Student: The target is a CinA C-terminal domain-containing protein from Campylobacterota, possibly just one domain of it: MKEIRKKTEQIIHTLTEKKQTITFAESCTGGRIAAEFTAVSGASNVLYGSAVTYSNEIKHQWLGVDNDVLEKFGAVSRECVSQMLDGIIKMANADYAIAISGIAGPTGDTELKPVGTVYIGIETPFGSEVYHCHFHGNREQVQEQSVVFAIEKLGDTINKSF

The starting binder is an antibody Fv: VH: EVHLLESGGNLVQPGGSLRLSCAASGFKSKISSDSWVRQAPGKGLEWVSGVGSKETFADYADAVKGRFTITRDNSKNTLYLQMNSLRAEDTAIYYCAKQVIRVKGGLHQSWGQGTLVTVSS VL: DIQMTQSPSSLSASVGDRVTITCQASQDDGNFRAWYQQKPGKAPELRIYDGTVLATGVPSRFSGSGSGTDFTFTISSLQPEDIATYYCQQRDISGWTFGPGTKVDIK

Predicted complex (target, then binder):
């Protein structure tokens, strides 16, 4: 967590200089990514808002995730997280986004999606990608690994693209 | 159904240039990402370059950085690869690939049939 | 950065046999994990993505499994039309990495 604080500070600095903004669509992380950003002075330069869309209904109503996608692929899927990215970018009118949906446990798993299955979407002005992750540990450890992965991957993507 | 057709492959001397084209038809309104992938004779697949759905910048494999430029002309539904300072190791079949996510169909990929580039004295 | 290996490099099996191909990535980088089929003289085609999800129109005899750095592709009952080279793939927002390929033949 201390090292991701430094990475978060760097992201905020870079986006502030570029006059660019970021938003989040969180599910299993419950707002932890937004909290990591707001813990840094100057976050208001880049983060204007985000959403915690914990249920399928709210993913549909707020972010426009198709009910067919939720029925066919589930909320923990590349397809759902891709639509969460599209929805939150449009809602916040942001340049960057992180969207997360996963199974933090101890329940909620299926045979093909064990506890620790997390999809993490990152959108930038250059494009988007969704990462299919498997984290180990208890619920809090899965949540923390999800936050760390998202911030590190975003930071690495920003540095590689500039 | 998206259908992709590459063209522009040819025989060229080392140090020469070529421009590859990839024309898309049957295009849906939503674009995800476009890529060039090459395959040297008898070898495996190697990603060359890509451009995302919203980006003005592209990315390149280390082996082609500074020599190749990917561009997209949305008015013609055409992807281009400008290849300069060609080397013998650039000899390959070059494929274009497009990945889209449909509202109901999920993830779809389309590939062209490839165009052969030969770099030889 | 990420290196991919595949095993075996080639195999021969009879029609109806179960075929298994493995792929190992140098890092568990939370990535797009896919399997492609390339028939002789043809372009590659996506068969499996996200480790386990069948692409549209792919027969149910194809499956994928695995986690972390280790991924497995299985054909439960090999058919003549499955003669191809199979590639695993991992990718980031900025690039793709393919495994070296596994050639599958009949007999």
């Amino acid at each position: 967590m201390k090292e991701i604080r430094k990475k978060t500070e760097q992201i905020i600095h870079t986006l502030t200089e570029k006059k660019q903004t970021i938003t989040f669509a969180e599910s299993c992380t419950g707002g932890r990514i937004a909290a990591e950003f707001t813990a840094v002075s100057g976050a208001s330069n880049v983060l204007y808002g985000s959403a915690v869309t914990y249920s399928n209904e709210i993913k549909h109503q707020w972010l426009g995730v198709d009910n067919d996608v939720l029925e066919k692929f589930g909320a923990v899927s590349r397809e759902c997280v891709s639509q969460m990215l599209d929805g939150i970018i449009k809602m916040a009118n942001a340049d960057y986004a992180i969207a997360i949906s996963g199974i933090a446990g101890p329940t909620g798993d299926t045979e093909l999606k064990p506890v620790g299955t997390v999809y993490i979407g990152i959108e930038t002005p250059f494009g988007s990608e969704v990462y299919h992750c498997h984290f180990h540990g208890n619920r809090e450890q899965v949540q923390e690994q999800s936050v760390v992965f998202a911030i590190e991957k975003l930071g690495d993507t920003i540095n590689k693209s500039f | 159904e998206v259908h992709l057709l590459e063209s522009g492959g040819n025989l060229v001397q080392p140090g020469g240039s070529l421009r590859l084209s990839c024309a898309a038809s049957g295009f849906k309104s939503k674009i995800s990402s476009d890529s060039w992938v090459r395959q040297a004779p008898g070898k495996g697949l190697e990603w060359v370059s890509g451009v995302g759905s919203k980006e003005t910048f592209a990315d390149y494999a280390d082996a082609v950085k500074g020599r190749f430029t990917i561009t997209r002309d949305n008015s013609k539904n055409t992807l281009y690869l400008q290849m300069n300072s060609l080397r013998a190791e650039d000899t390959a079949i070059y494929y274009c690939a497009k990945q889209v996510i449909r509202v109901k169909g999920g993830l779809h990929q389309s590939w062209g049939q490839g165009t052969l580039v030969t770099v030889s004295s | 950065d990420i290196q991919m290996t595949q095993s075996p490099s080639s195999l021969s099996a009879s029609v109806g046999d179960r075929v298994t191909i493995t792929c190992q990535a140098s890092q568990d980088d939370g990535n797009f994990r896919a399997w492609y089929q390339q028939k002789p003289g043809k372009a590659p085609e996506l068969r499996i993505y996200d480790g386990t999800v069948l692409a549209t129109g792919v027969p149910s005899r194809f499956s994928g499994s695995g986690s972390g750095t280790d991924f497995t592709f299985t054909i439960s009952s090999l058919q003549p039309e499955d003669i191809a080279t199979y590639y695993c793939q991992q990718r980031d927002i900025s690039g793709w990495t393919f495994g070296p390929g596994t050639k599958v033949d009949i007999k």

Where does it sit?

Tutor: It spans helical residues such as R78, E79 and K160, strand residues such as Y119, E123, E129, Y131 and H132, and a loop containing F126. All the structures and outcomes we discuss are computed, and none is measured. H: and L: mark the binder's heavy and light chains, while target residues have no prefix. Numbering runs sequentially along each chain. Each variant is compared with the incumbent, the best design so far.

Student: L:R91, in CDR-L3, forms a salt bridge with E129 and lies near R78. What does L:R91K do?

Tutor: It is expected to enhance affinity, and the variant becomes the incumbent. Lysine keeps the salt bridge without the close approach to R78, so it probably relieves repulsion between positive charges. H:F57 also gains contact with S161.

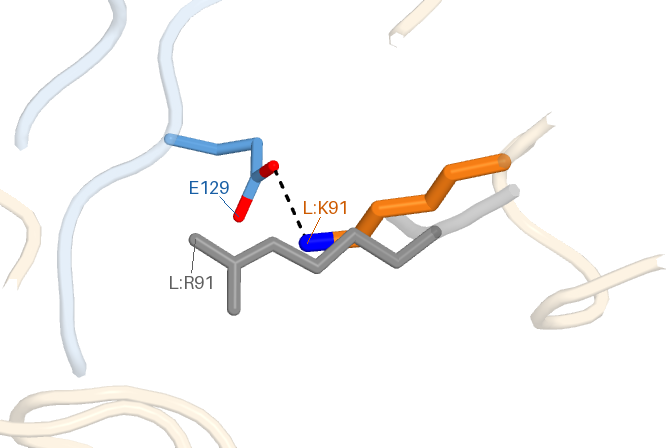
L:R91K beside E129, with the old side chain gray, the new one orange and the target blue. Each close-up shows one of several predicted models, with close polar atoms joined by dashes; the description keeps to bonds found in a majority of the models.

Student: L:F32, in CDR-L1, rests against R78. How does L:F32R fare?

Tutor: It is predicted to destabilize the complex severely, and no reliable pose emerges. An aromatic face suits an arginine neighbor, whereas a second positive charge would likely repel it.

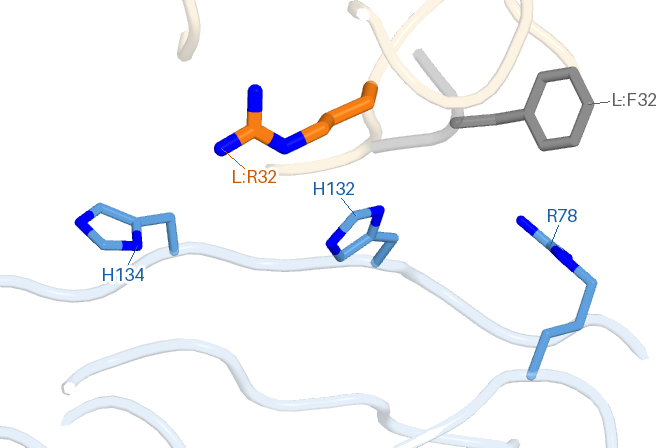
L:F32R with R78, H132 and H134.

Student: In CDR-H2, H:F57 lies against K160 and S161. What about H:F57G?

Tutor: This substitution is expected to reduce affinity, and the binder's placement becomes uncertain. Glycine presumably gives up the ring's packing and may loosen the loop.

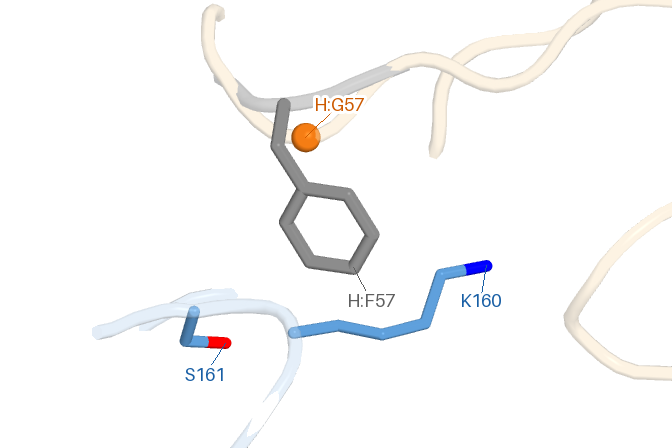
H:F57G laid onto the incumbent's pose, with K160 and S161.

Student: L:N31, in CDR-L1, touches Y131, and its backbone hydrogen-bonds to that of H132. What happens with L:N31R?

Tutor: Affinity is expected to fall sharply. With no dependable pose, the cause is unclear, but a long, charged side chain may fit poorly where the two backbones meet.

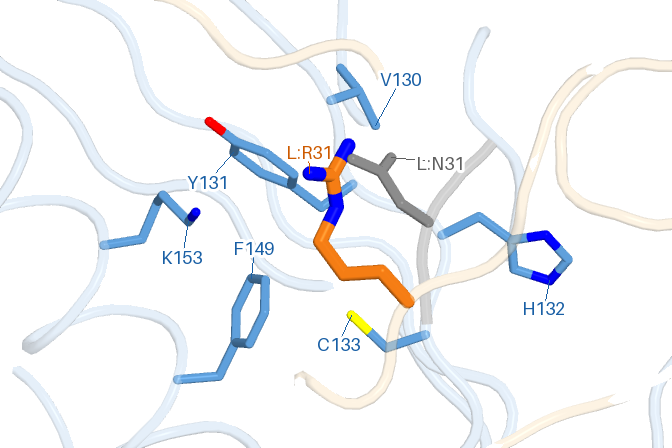
L:N31R with V130, Y131, H132, C133, F149 and K153.

Student: L:D50, in CDR-L2, makes a salt bridge with R78, hydrogen-bonds to Y119, and packs against Y119 and H132. And L:D50G?

Tutor: The prediction is a strongly destabilized complex with no settled arrangement. Removing the carboxylate takes away both the charge partner for R78 and the acceptor for Y119, which likely explains the loss.

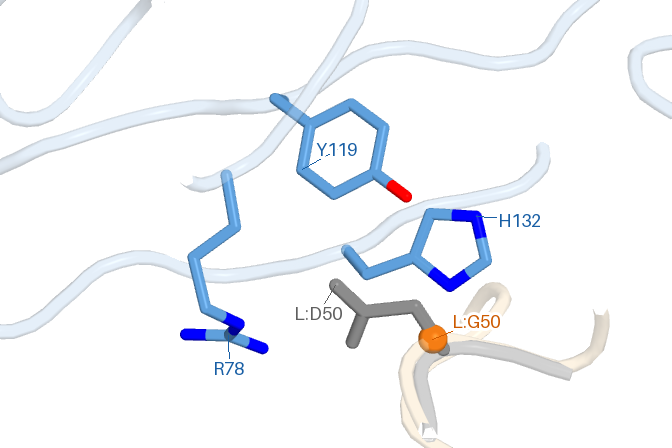
L:D50G laid onto the incumbent's pose, with R78, Y119 and H132.

Student: Suppose H:F57M and L:F32Y come together, replacing the ring against K160 and S161 and the ring against R78.

Tutor: The pair is expected to reduce affinity greatly, leaving the pose unresolved. Methionine lacks a flat face and tyrosine adds a hydroxyl that needs room, but neither is tested alone, so we cannot assign the blame.

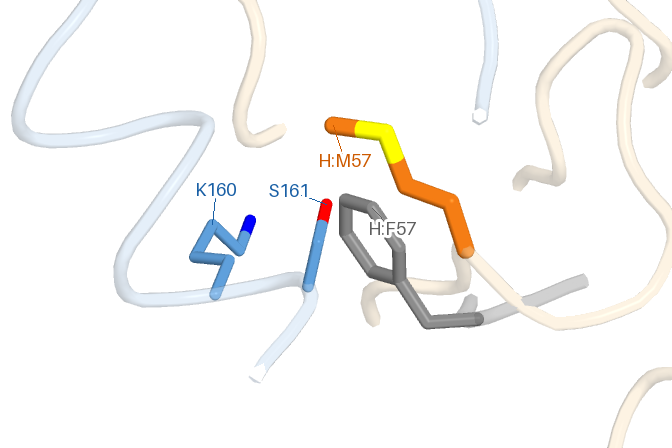
H:F57M laid onto the incumbent's pose, with K160 and S161.

Student: H:G106, in CDR-H3, only grazes F73 and E79. What does H:G106H bring?

Tutor: A large predicted destabilization, with no trustworthy pose. Such faint contacts do not explain it. The loop may need glycine's flexibility, or there may be no space for a ring.

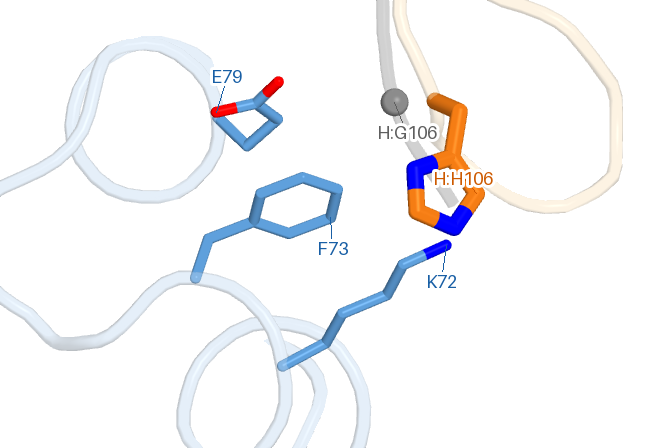
H:G106H laid onto the incumbent's pose, with K72, F73 and E79.

Student: Back at L:N31, with its Y131 contact and backbone bond to H132, how does L:N31Y do?

Tutor: It is expected to enhance affinity greatly, and it joins L:R91K in the incumbent. Tyrosine keeps the H132 bond, packs against both E129 and Y131, and adds a backbone hydrogen bond with R78. The broad ring probably covers the strand better than asparagine can. The gain comes even though H:F57 loses contact with S161, and L:I93 with D156.

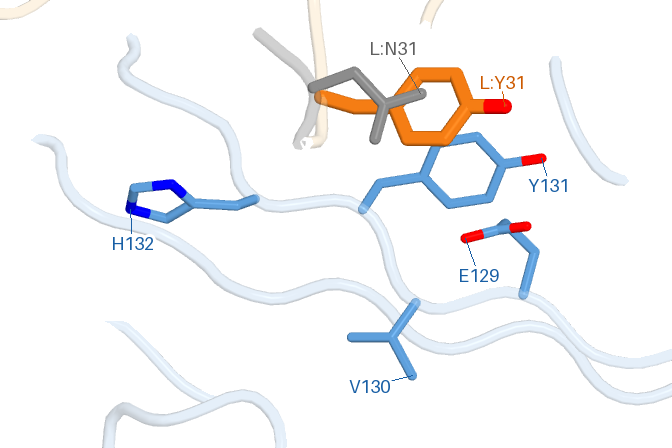
L:N31Y with E129, V130, Y131 and H132.

Student: Take H:G105K with L:Y31V. H:G105, in CDR-H3, brushes K72 and F73, while L:Y31 has the contacts you just described.

Tutor: Together they are predicted to destabilize the complex heavily. The lysine only skims F73. Valine retains the backbone bond to H132 but loses tyrosine's other contacts, and L:Y49 stops packing against E79. Losing the ring is a plausible cause, though the lysine may contribute too.

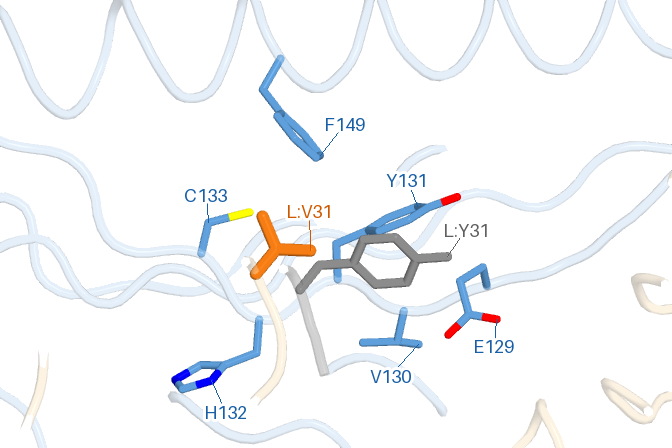
L:Y31V with E129, V130, Y131, H132, C133 and F149.

Student: What if L:D50, the partner of R78, Y119 and H132, undergoes L:D50E?

Tutor: Expected affinity drops steeply, and the binder has no convincing placement. The charge is unchanged, so geometry seems to matter too: an extra methylene may push the carboxylate out of position between R78 and Y119.

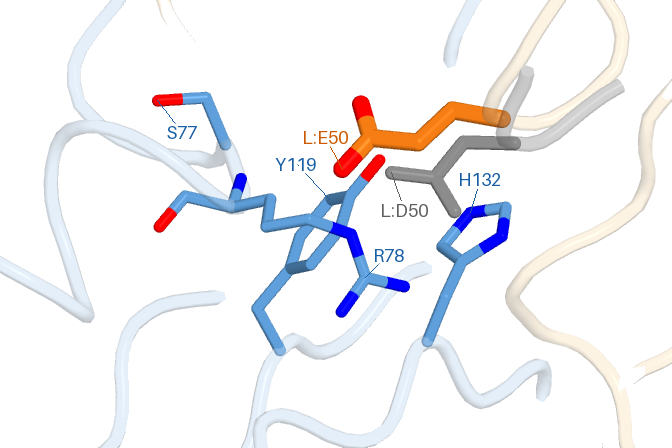
L:D50E laid onto the incumbent's pose, with S77, R78, Y119 and H132.

Student: And L:F32N, at the ring that leans on R78?

Tutor: That is predicted to destabilize the complex markedly, again without a reliable pose. Asparagine is neutral, so repulsion cannot account for every loss at this position. The phenyl ring's shape and packing probably matter in themselves.

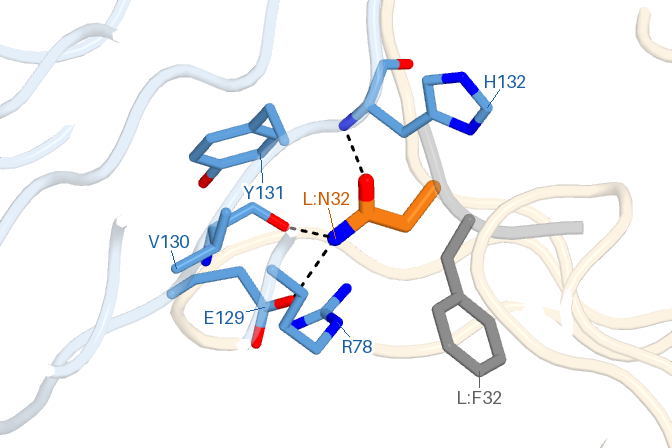
L:F32N with R78, E129, V130, Y131 and H132.

Student: L:I93, in CDR-L3, now has no consistent contact with the target. What comes of L:I93F?

Tutor: It is expected to reduce affinity. The ring does reach G127, S128, E129 and T157, so the contacts alone do not explain the result. Accommodating it might strain the loop or disturb its neighbors.

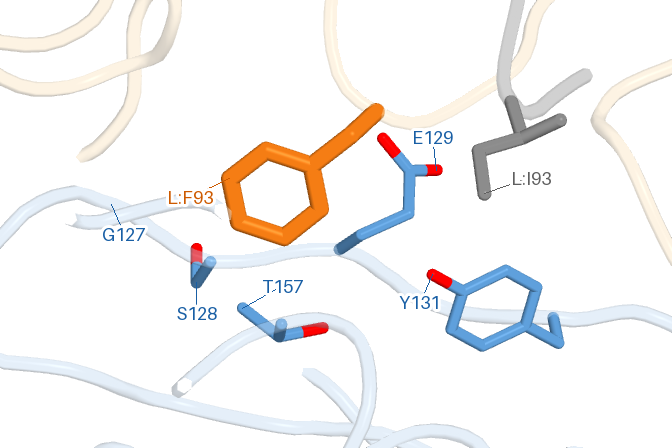
L:I93F with the incumbent laid onto the new pose, showing G127, S128, E129, Y131 and T157.

Student: How about L:D50Y, exchanging the aspartate that meets R78, Y119 and H132 for an aromatic residue?

Tutor: The complex is predicted to be far less stable, and its pose is uncertain. Tyrosine is bulky and cannot make the salt bridge. Alongside glycine and glutamate, it suggests that this spot needs both aspartate's charge and its short reach.

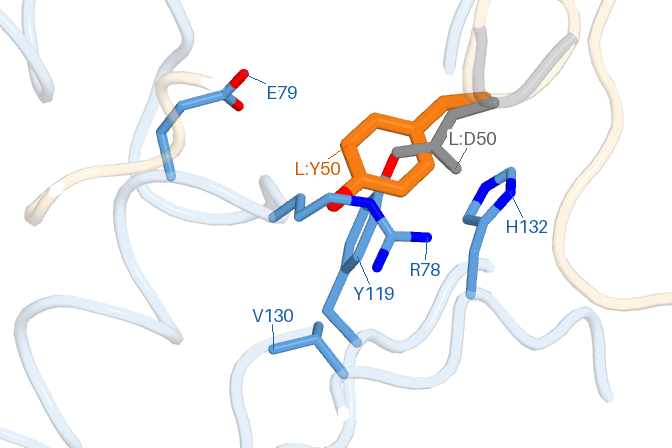
L:D50Y laid onto the incumbent's pose, with R78, E79, Y119, V130 and H132.

Student: H:I101, in CDR-H3, sits against R78. What is the effect of H:I101L?

Tutor: Expected affinity is essentially unchanged, so the incumbent stays. Leucine touches both R78 and E79. Elsewhere, L:Y31 trades its backbone hydrogen bond with R78 for a hydrogen bond to E129, and L:Y49 loses its packing against E79. These shifts may simply cancel out.

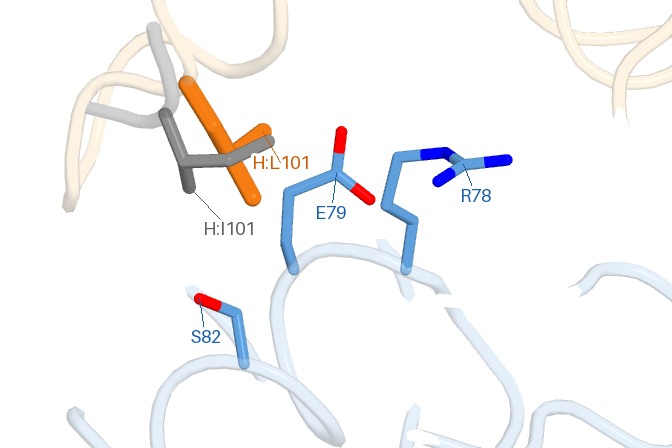
H:I101L with R78, E79 and S82.

Student: H:K54, in CDR-H2, forms a salt bridge with E123, hydrogen-bonds to the T124 backbone, and lies along P125 and F126. What about H:K54R?

Tutor: It is predicted to destabilize the complex. Arginine keeps the salt bridge but loses the hydrogen bond and the packing. Its wide guanidinium group probably cannot nestle into the loop as lysine's compact tip does.

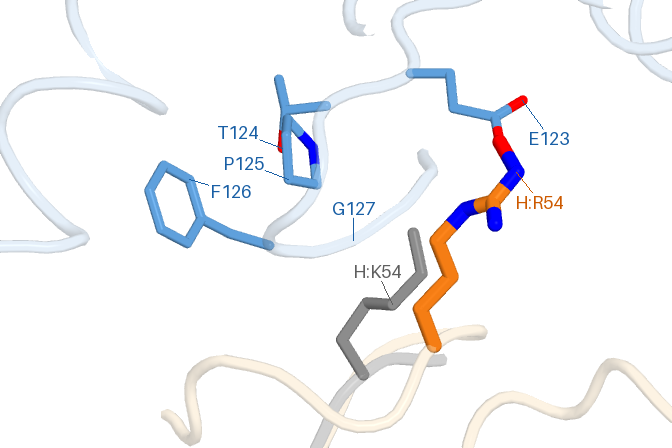
H:K54R with E123, T124, P125, F126 and G127.

Student: Consider H:E55S with H:L107Y. H:E55, in CDR-H2, has no lasting target contact, and H:L107, in CDR-H3, just brushes R78 and E79.

Tutor: This pair is expected to enhance affinity, and both substitutions enter the incumbent. Serine also stays clear of the target. Tyrosine packs against R78 and makes a backbone hydrogen bond with E79, while H:F57 regains S161. Another aromatic face beside R78 is an appealing explanation, but no variant separates its effect from that of removing the glutamate.

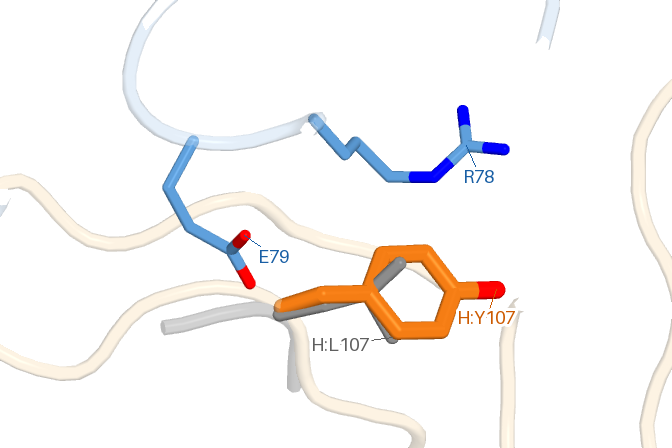
H:L107Y with R78 and E79.

Student: Which design comes out best overall?

Tutor: The one carrying L:R91K, L:N31Y, H:E55S and H:L107Y. It has a confidently modelled interface and is expected to have much higher affinity than the starting binder. Its sequence is: VH: EVHLLESGGNLVQPGGSLRLSCAASGFKSKISSDSWVRQAPGKGLEWVSGVGSKSTFADYADAVKGRFTITRDNSKNTLYLQMNSLRAEDTAIYYCAKQVIRVKGGYHQSWGQGTLVTVSS VL: DIQMTQSPSSLSASVGDRVTITCQASQDDGYFRAWYQQKPGKAPELRIYDGTVLATGVPSRFSGSGSGTDFTFTISSLQPEDIATYYCQQKDISGWTFGPGTKVDIK

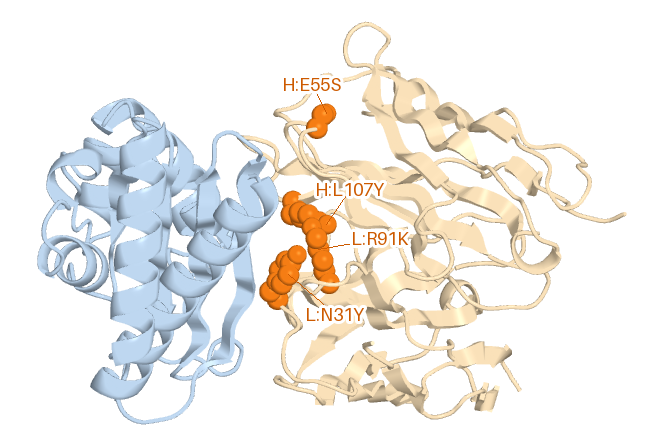
The whole final complex, with the target pale blue, the binder pale orange and the side chains that differ from the start as orange spheres.

Student: What does this target want from a binder?

Tutor: The predictions favor surrounding R78 with a short acid and aromatic rings. That means aspartate at L:50, which also bonds to Y119, phenylalanine at L:32, and tyrosine at H:107, though the last is supported only together with H:E55S. Along the strand, they favor tyrosine at L:31, covering E129 and Y131 while its backbone pairs with H132.

They prefer lysine to arginine at both L:91, facing E129, and H:54, facing E123 and its adjoining loop. Phenylalanine at H:57 supplies packing against F126, K160 and S161, and H:101 accepts isoleucine or leucine. Salt bridges from H:K30 to D86 and H:D59 to K160 also appear in the model, though no variant tests them.

The predictions argue against positive charge crowding R78, arginine at L:31, a longer acid at L:50, and stripping the rings from L:32 or H:57. They also discourage added bulk at H:106 or L:93, where a position with little target contact is not necessarily free space.